# Mutational analysis of a nanobody designed against a pyridoxamine 5'-phosphate oxidase family protein

The target is a pyridoxamine 5'-phosphate oxidase family protein from bacterial candidate phyla, and the binder is a 117-residue nanobody. All structures and outcomes described here are computed predictions, not experimental measurements.

Target sequence: MKTKIEILEFIKRHQVCVLATSSKTGKPEAAAIEFAETDNFELIFDTFSTYRKYPNLKANPNVAVVIGWEDATVQYEGVATEVDGEEMEELKNIFVKKNPGASKFFDIPETRYFKVTPEWLRYRDYSTTPETLIELTEF

Starting design: EVQLVESGGGLVQPGGSLRLSCAASGGTSGDYVMGWFRQAPGKEREFVAAILMDTGSAAYADSVKGRFTISADNSKNTAYLQMNSLKPEDTAVYYCAKDRGSSFYDWGQGTLVTVSS

Predicted structure:
């Protein structure tokens, strides 16, 4: 079974995911976002500091993510941390390689970058018999 | 659906100025980015400038920094591109764009700018 490699390749094939955040009071909010990934299942995304997800992430860093919704899906839970400095430059490079249009906003000061560290992931593939179901808690 | 209407293109001499306008309608007002791209004959569309409509924060392509200024009138959902010190290399069709997310764009039909003696 090609578990981690196969799941990572599935994630790499997707440029858009659904990110769920929660407000300070626990109100859930979700949006489609572009993302990139590291080989350690970390996710990278940007947002503007004026968007609702930004204060949510600063107040509550716990996030849920869904990647893919056709014949297979990843459900993903993790902790989002805003990145700066040298780490930010490295992760921006990874993000832009997958999402070239994002480089247009490098000079807009409201642009913020986040790294999501995975805590739990479930991969399900409905195209197999029996269906594939894999959970990861170590990355 | 969102409509973007550009105006202000035309013929101008090198060193001259033009101001482009882009009015957005049919979308939700709020936090978003408007911008300008351009496409010269035989070339790919390239980024020119972008602005956060609610704060006025802007970004520019290196080729236009210092010469072009993007601005916004959020009450009219309109972005402006003031183009000064125009060069023949600025000749292109200029497209207004509205970002609906990090990389999702609605596009206008374009307005032609010709810089020639």
């Amino acid at each position: 079974m090609k578990t981690k490699i196969e799941i990572l390749e599935f994630i790499k094939r997707h440029q858009v995911c659904v990110l769920a955040t929660s407000s300070k009071t626990g109100k859930p909010e979700a949006a489609a976002i572009e993302f990139a990934e590291t080989d350690n299942f970390e996710l990278i995304f940007d947002t503007f500091s004026t968007y609702r997800k930004y204060p949510n992430l600063k107040a509550n860093p716990n996030v849920a993510v869904v990647i893919g919704w056709e014949d297979a899906t990843v459900q993903y839970e993790g902790v989002a941390t805003e990145v700066d400095g040298e780490e930010m430059e490295e992760l921006k490079n990874i993000f832009v390689k997958k999402n070239p249009g994002a480089s247009k906003f490098f000079d807009i000061p409201e642009t913020r970058y986040f790294k999501v560290t995975p805590e739990w992931l479930r991969y399900r593939d409905y195209s197999t018999t029996p269906e594939t179901l894999i959970e990861l808690t170590e990355f | 659906e969102v409509q973007l209407v550009e105006s202000g293109g035309g013929l101008v001499q090198p060193g001259g100025s033009l101001r482009l306008s882009c009015a957005a309608s049919g979308g939700t007002s709020g936090d978003y980015v408007m911008g300008w791209f351009r496409q010269a004959p035989g070339k790919e569309r390239e980024f020119v400038a972008a602005i956060l409509m609610d704060t006025g924060s802007a970004a520019y392509a290196d080729s236009v920094k210092g010469r072009f200024t993007i601005s916004a009138d959020n009450s009219k959902n309109t972005a402006y591109l003031q183009m000064n010190s125009l060069k023949p290399e600025d000749t292109a069709v200029y497209y207004c764009a509205k970002d609906r997310g990090s990389s999702f764009y609605d596009w206008g039909q374009g307005t032609l700018v010709t810089v020639s003696s």

Numbering is sequential along each chain and follows no antibody scheme. The target site includes E34 and F48 on strands, K104 and F105 on a helix, and loop residues T50, Y51 and D107 to E110.

Initially, binder CDR1 places D31 against target T50 and Y51, and V33 against target F48 and F105. CDR2 meets target F48 and I108 to E110, CDR3 reaches target E34 and K104, and the framework contacts target K104 and D107. Each variant is built on and compared with the working design, the best so far.

## 1. S102T

S102T scores about level with the starting design and is not kept. Binder S102, in CDR3, grazes target E34. Threonine also brushes target A32, but its extra methyl group finds no firm contact.

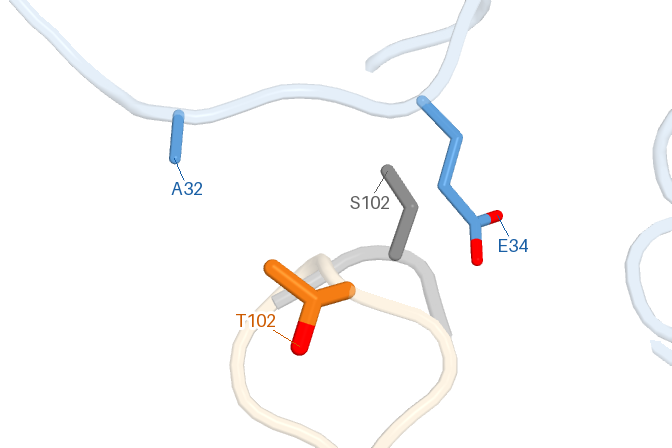
S102T near target A32 and E34, with the old binder laid onto the new pose, the old side chain gray, the new one orange and target residues blue. Only one of the repeated predictions is pictured each time, with dashes for its possible hydrogen bonds; the description keeps to bonds found in a majority of the models.

## 2. D31G + S57R

D31G + S57R is expected to be a far weaker binder and is discarded. Binder D31 rests on target T50 and Y51, while binder S57 contacts target P109 and hydrogen-bonds to E110. The variant has no reliable pose, so lost packing and arginine's bulk are only possible causes.

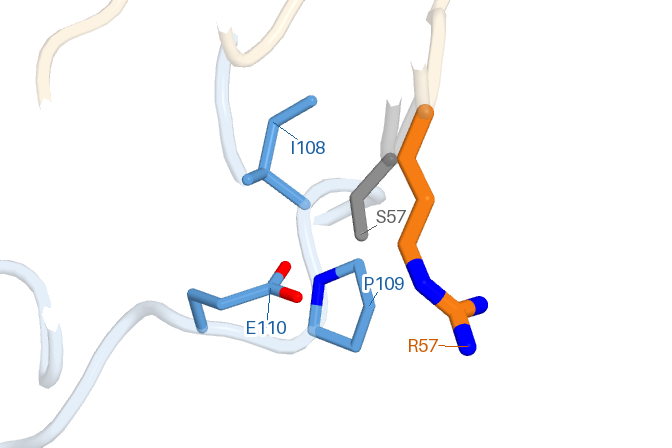
S57R beside target I108, P109 and E110.

## 3. D99S + Y105R

With D99S + Y105R, the modelled interaction gets weaker, and the starting design stays. In CDR3, D99 brushes target F105 and Y105 lies against target K104. Arginine might repel that lysine, but the variant's placement is too uncertain to tell.

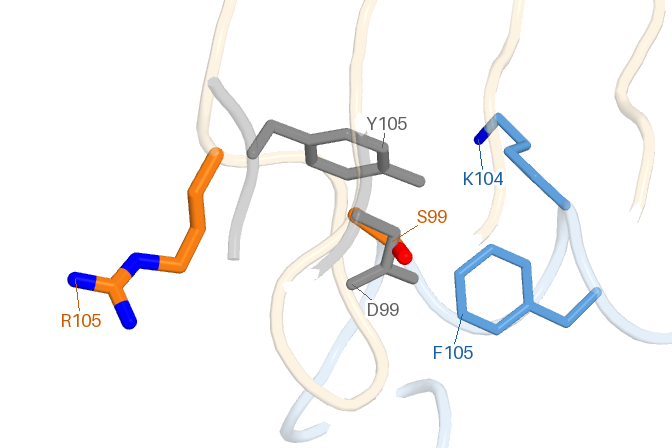
Y105R and D99S with target K104 and F105.

## 4. A59P + Y105I

A59P + Y105I leaves the modelled interaction essentially unchanged and is not adopted. In CDR2, proline extends alanine's contact with target I108 to K104 and F105. However, binder I105 loses tyrosine's contact with target K104, and the salt bridge from binder K65 to target D107 disappears. The gains and losses may cancel.

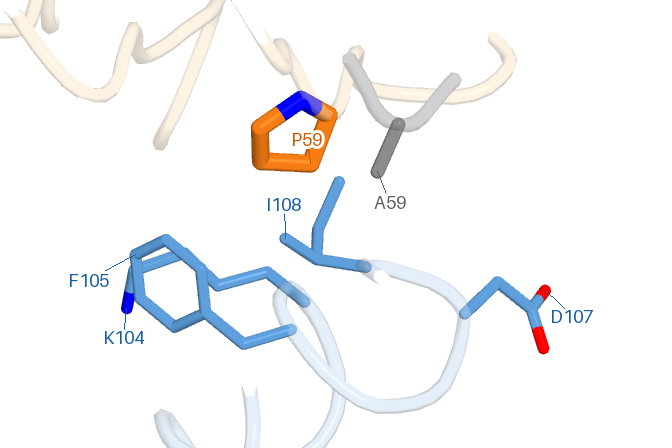
A59P with target K104, F105, D107 and I108.

## 5. S102F + Y105T

S102F + Y105T scores about the same as the working design, which is retained. Where serine only grazes target E34, binder F102 covers target V16, A32, I33 and E34. Binder T105 loses target K104, while binder F104 gains target K104 and F105. The added packing brings no evident net benefit.

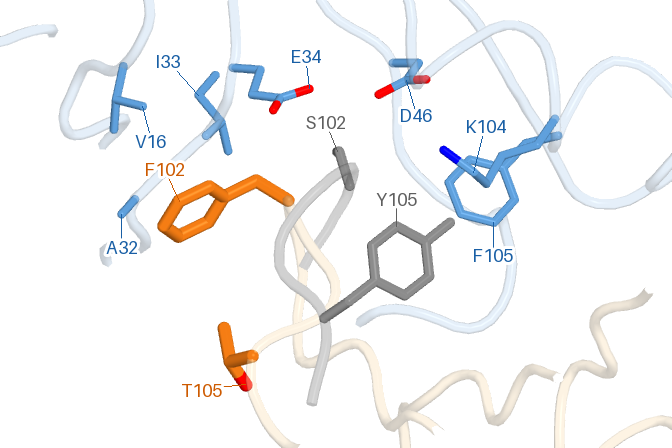
S102F and Y105T with target residues including V16, A32, E34 and K104.

## 6. A59E + S103R

A59E + S103R scores far below the working design and is dropped. Binder A59 sits on target I108, and binder S103 hydrogen-bonds to target E34. No dependable pose emerges. Glutamate may suit the nonpolar target I108 and acidic D107 poorly, and any attraction of arginine to target E34 does not rescue the pair.

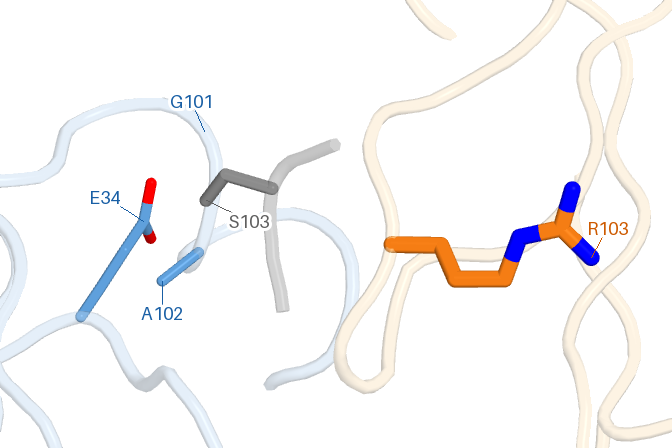
S103R near target E34, G101 and A102, with the variant laid onto the earlier design's pose.

## 7. Y32L + A59G

Y32L + A59G is expected to bind about as well as the working design and is not kept. Binder position 32, in CDR1, loses a faint contact with target Y51. Binder G59 only skims target K104, D107 and I108, suggesting that alanine's packing against I108 is dispensable.

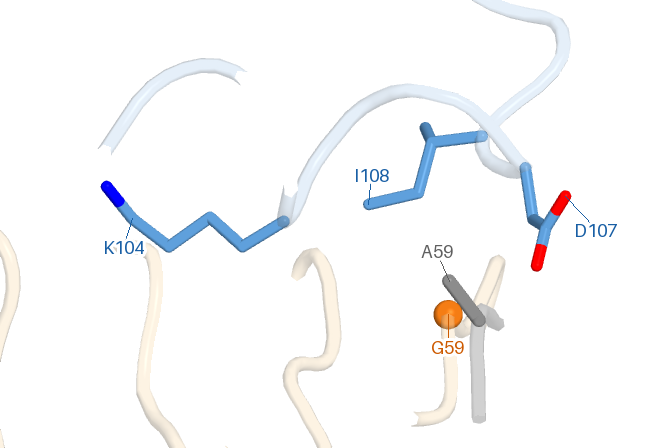
A59G with target K104, D107 and I108.

## 8. S57G

S57G alone weakens the modelled interaction and is rejected. Glycine removes the binder side chain that meets target P109 and hydrogen-bonds to E110. Although the new pose is uncertain, this single mutation suggests that serine helps secure CDR2 to the target loop.

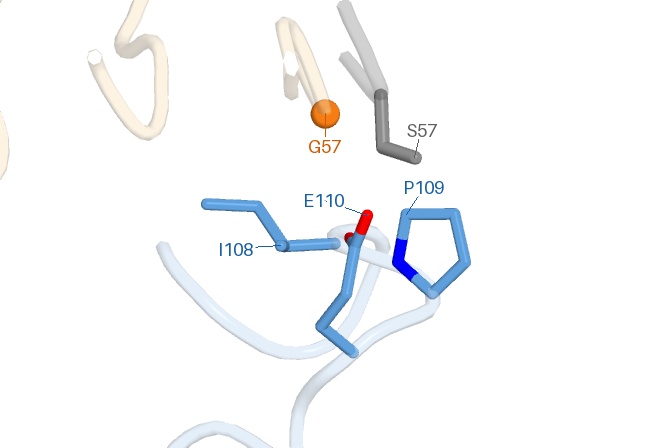
S57G with target I108, P109 and E110.

## 9. V33L + S103Y

V33L + S103Y is expected to be a stronger binder and becomes the working design. Like valine, binder L33 lies against target F48 and F105, and its longer side chain may fill this aromatic patch better. Binder Y103 keeps contact with target E34 but loses serine's hydrogen bond.

Elsewhere, binder D31 and D99 gain hydrogen bonds to target T50 and Y51, respectively, and binder Y105 leaves target K104. Neither mutation can be credited separately.

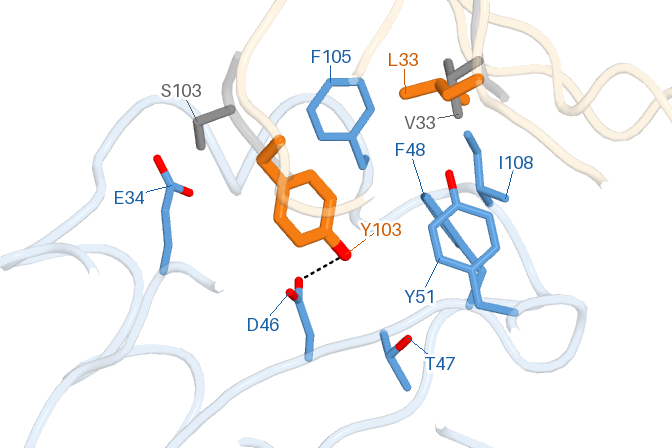
V33L and S103Y with target residues including E34, F48, Y51 and F105.

## 10. D31H + S57G

With D31H + S57G, the modelled interaction gets much weaker, and neither mutation is kept. Binder H31 still touches target T50 but lacks aspartate's hydrogen bond. Binder G57 loses the bond to target E110 and only grazes that loop. Losing polar anchors in both CDR1 and CDR2 plausibly explains the drop.

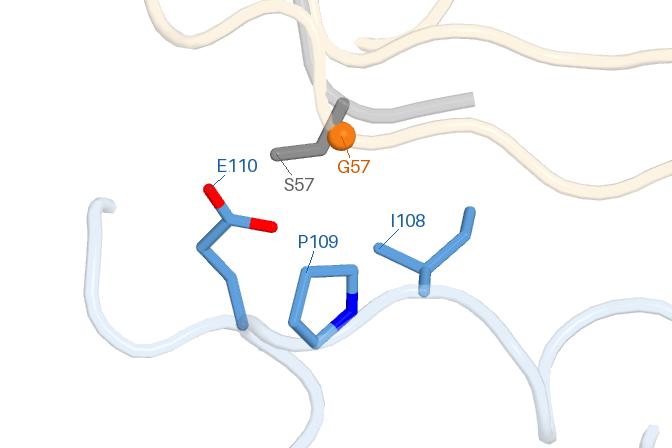
S57G beside target I108, P109 and E110.

## 11. L33E + S57I

L33E + S57I scores far below the working design and is discarded. The variant cannot be placed reliably. Glutamate would put a charge where binder L33 meets target F48 and F105, and isoleucine cannot reproduce the hydrogen bond from binder S57 to target E110. Either could be responsible.

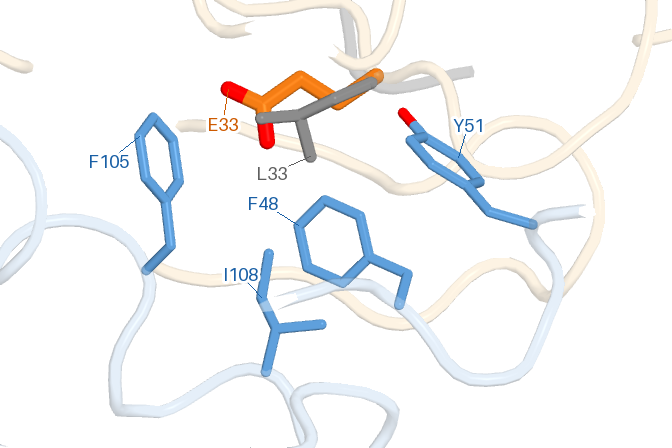
L33E near target F48, Y51, F105 and I108, with the variant laid onto the earlier design's pose.

## 12. D31E + Y103D

D31E + Y103D is expected to be a weaker binder and is not retained. Binder E31 exchanges target T50 for Y51 and R52, forming a salt bridge with R52 and a hydrogen bond to its backbone. Binder D54 now touches target T50. However, binder D103 brings a negative charge close to target E34, where tyrosine was uncharged, and this repulsion may outweigh the new contacts.

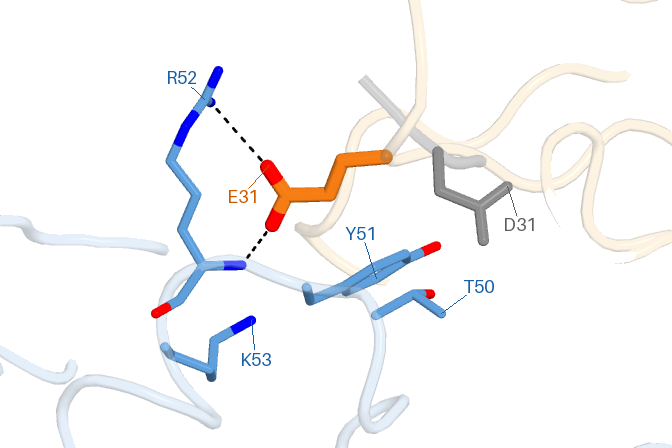
D31E with target T50, Y51, R52 and K53.

## 13. D54V

D54V scores above the working design and is carried forward. Neither residue at this CDR2 position contacts the target consistently, so direct contacts do not explain the gain. The effect may be indirect, since binder D99 gains packing against target Y51, and binder Y103 against target A32.

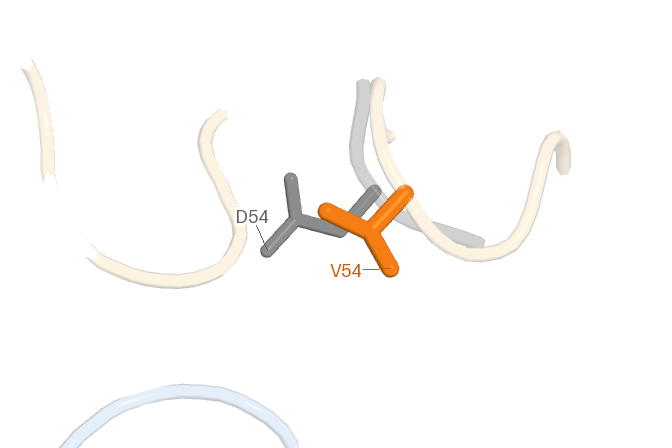
D54V, with no target residue close enough to be drawn.

## 14. L33P + Y103S

L33P + Y103S greatly weakens the modelled interaction and is dropped. Binder P33 still meets target F48 and F105 but loses leucine's backbone hydrogen bond to target Y51, perhaps because proline has no amide hydrogen. Binder D99 also loses target Y51.

Binder S103 trades tyrosine's packing against target V16, A32 and E34, and its backbone bond with A32, for hydrogen bonds to E34. New bonds from binder S102 and Y105 to target A32 and K104, respectively, do not compensate.

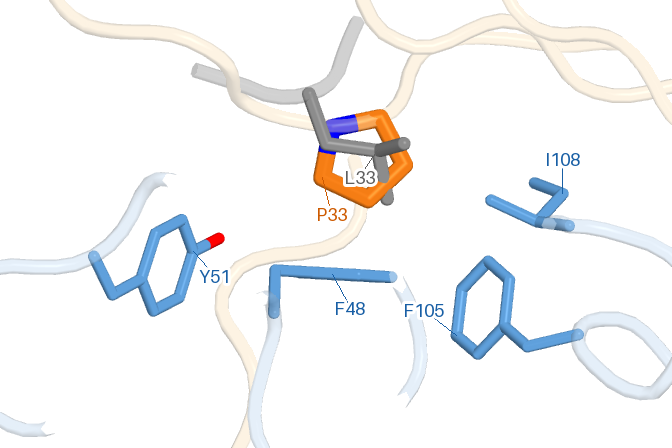
L33P with target F48, Y51, F105 and I108.

## 15. L33P + S57G

L33P + S57G is expected to be a much weaker binder, so the working design stands. Binder positions 33 and 99 again lose their hydrogen bonds to target Y51. Target E110 loses its bond to binder position 57 and its packing with binder T55. These losses apparently outweigh new contacts from binder A59 to target D107 and from binder Y105 to target F105.

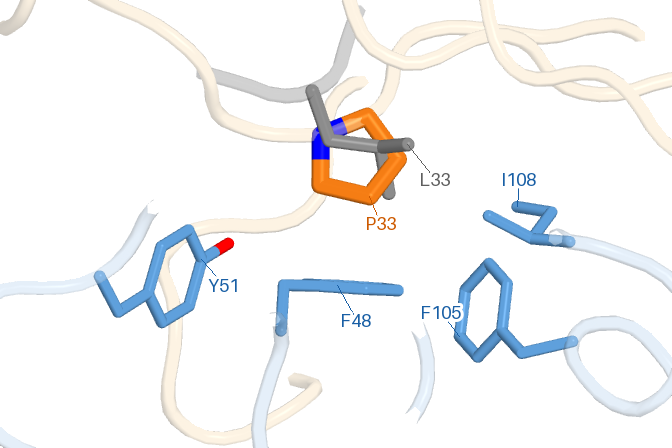
L33P beside target F48, Y51, F105 and I108.

## 16. D99F + Y103I

With D99F + Y103I, the modelled interaction gets stronger, and both mutations are kept. Binder F99 gives up aspartate's contacts with target Y51 and settles against target F105. Binder I103 adds target I33 to the V16, A32 and E34 surface covered by tyrosine, without the backbone bond to A32.

Target Y51 loses its bond to binder L33 but gains packing from binder D31 and R100, plus a hydrogen bond from the R100 backbone. The pair probably benefits from more nonpolar contact while keeping target Y51 engaged.

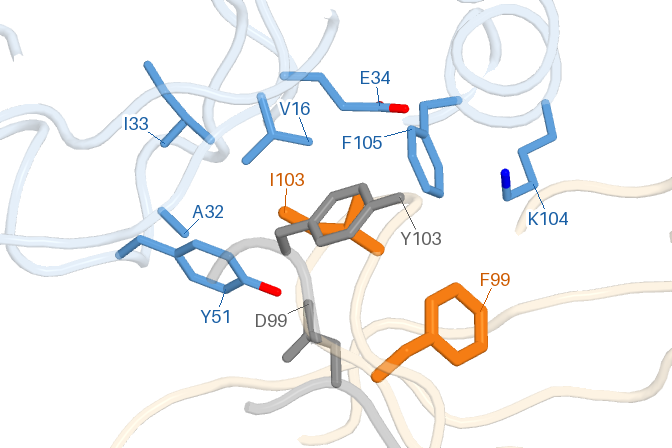
Y103I and D99F with target residues including V16, A32, I33, E34, Y51 and F105.

## 17. R100I + S102W

R100I + S102W scores far below the working design and is rejected. Binder I100 loses arginine's packing and backbone bond with target Y51. Binder W102 replaces serine's hydrogen bond to target K104 with packing against target F105, which binder F47 also reaches. The extra aromatic contact seems a poor substitute for those anchors.

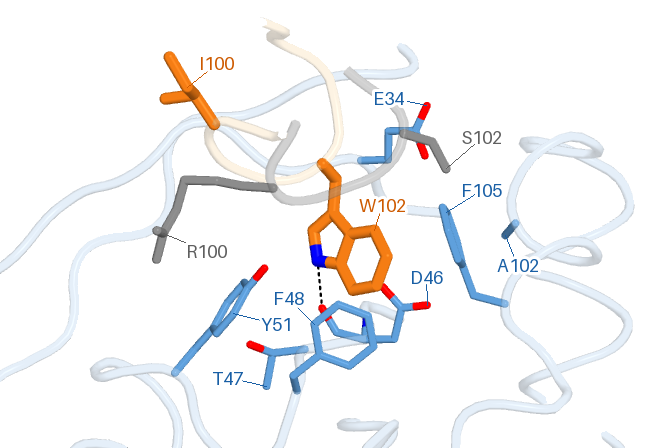
S102W and R100I with target residues including F48, Y51 and F105.

## Final design and target preferences

The best design is variant 16, which differs from the start by V33L + D54V + D99F + S103I. It scores far above the starting design, and its interface is predicted with confidence.

Final sequence: EVQLVESGGGLVQPGGSLRLSCAASGGTSGDYLMGWFRQAPGKEREFVAAILMVTGSAAYADSVKGRFTISADNSKNTAYLQMNSLKPEDTAVYYCAKFRGSIFYDWGQGTLVTVSS

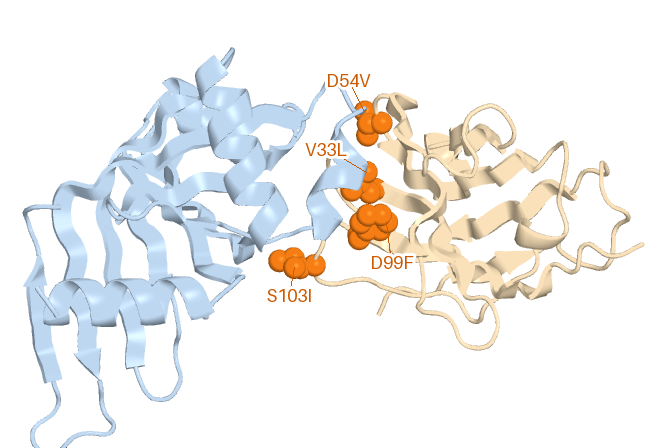
The final complex, with the target pale blue, the binder pale orange and side chains that differ from the start as orange spheres.

The predictions favor a hydrophobic center: binder L33 and L52 against target F48, binder L33 and F99 against target F105, and binder I103 across target V16 and A32 to E34. The mutations at 33, 99 and 103 come in pairs, so their individual contributions are unresolved. Only valine over aspartate at binder position 54 is an isolated gain, and it makes no steady target contact.

Around this center, the predictions favor specific polar contacts. The small hydroxyl residues T55 and S57 of the binder hydrogen-bond to target E110, binder D31 to target T50, and the binder R100 backbone to target Y51. Binder S102 and Y105 bond to target K104, and binder K65 pairs with target D107, although variant 4 does without that salt bridge at no net cost.

The clearest change to avoid is replacing binder S57, since every variant that does so scores lower. Paired mutations also argue against proline or glutamate at binder position 33, a charged residue at 103, and replacing D31 or R100. Extra packing at binder positions 59 and 102 brings no predicted gain in the combinations tried.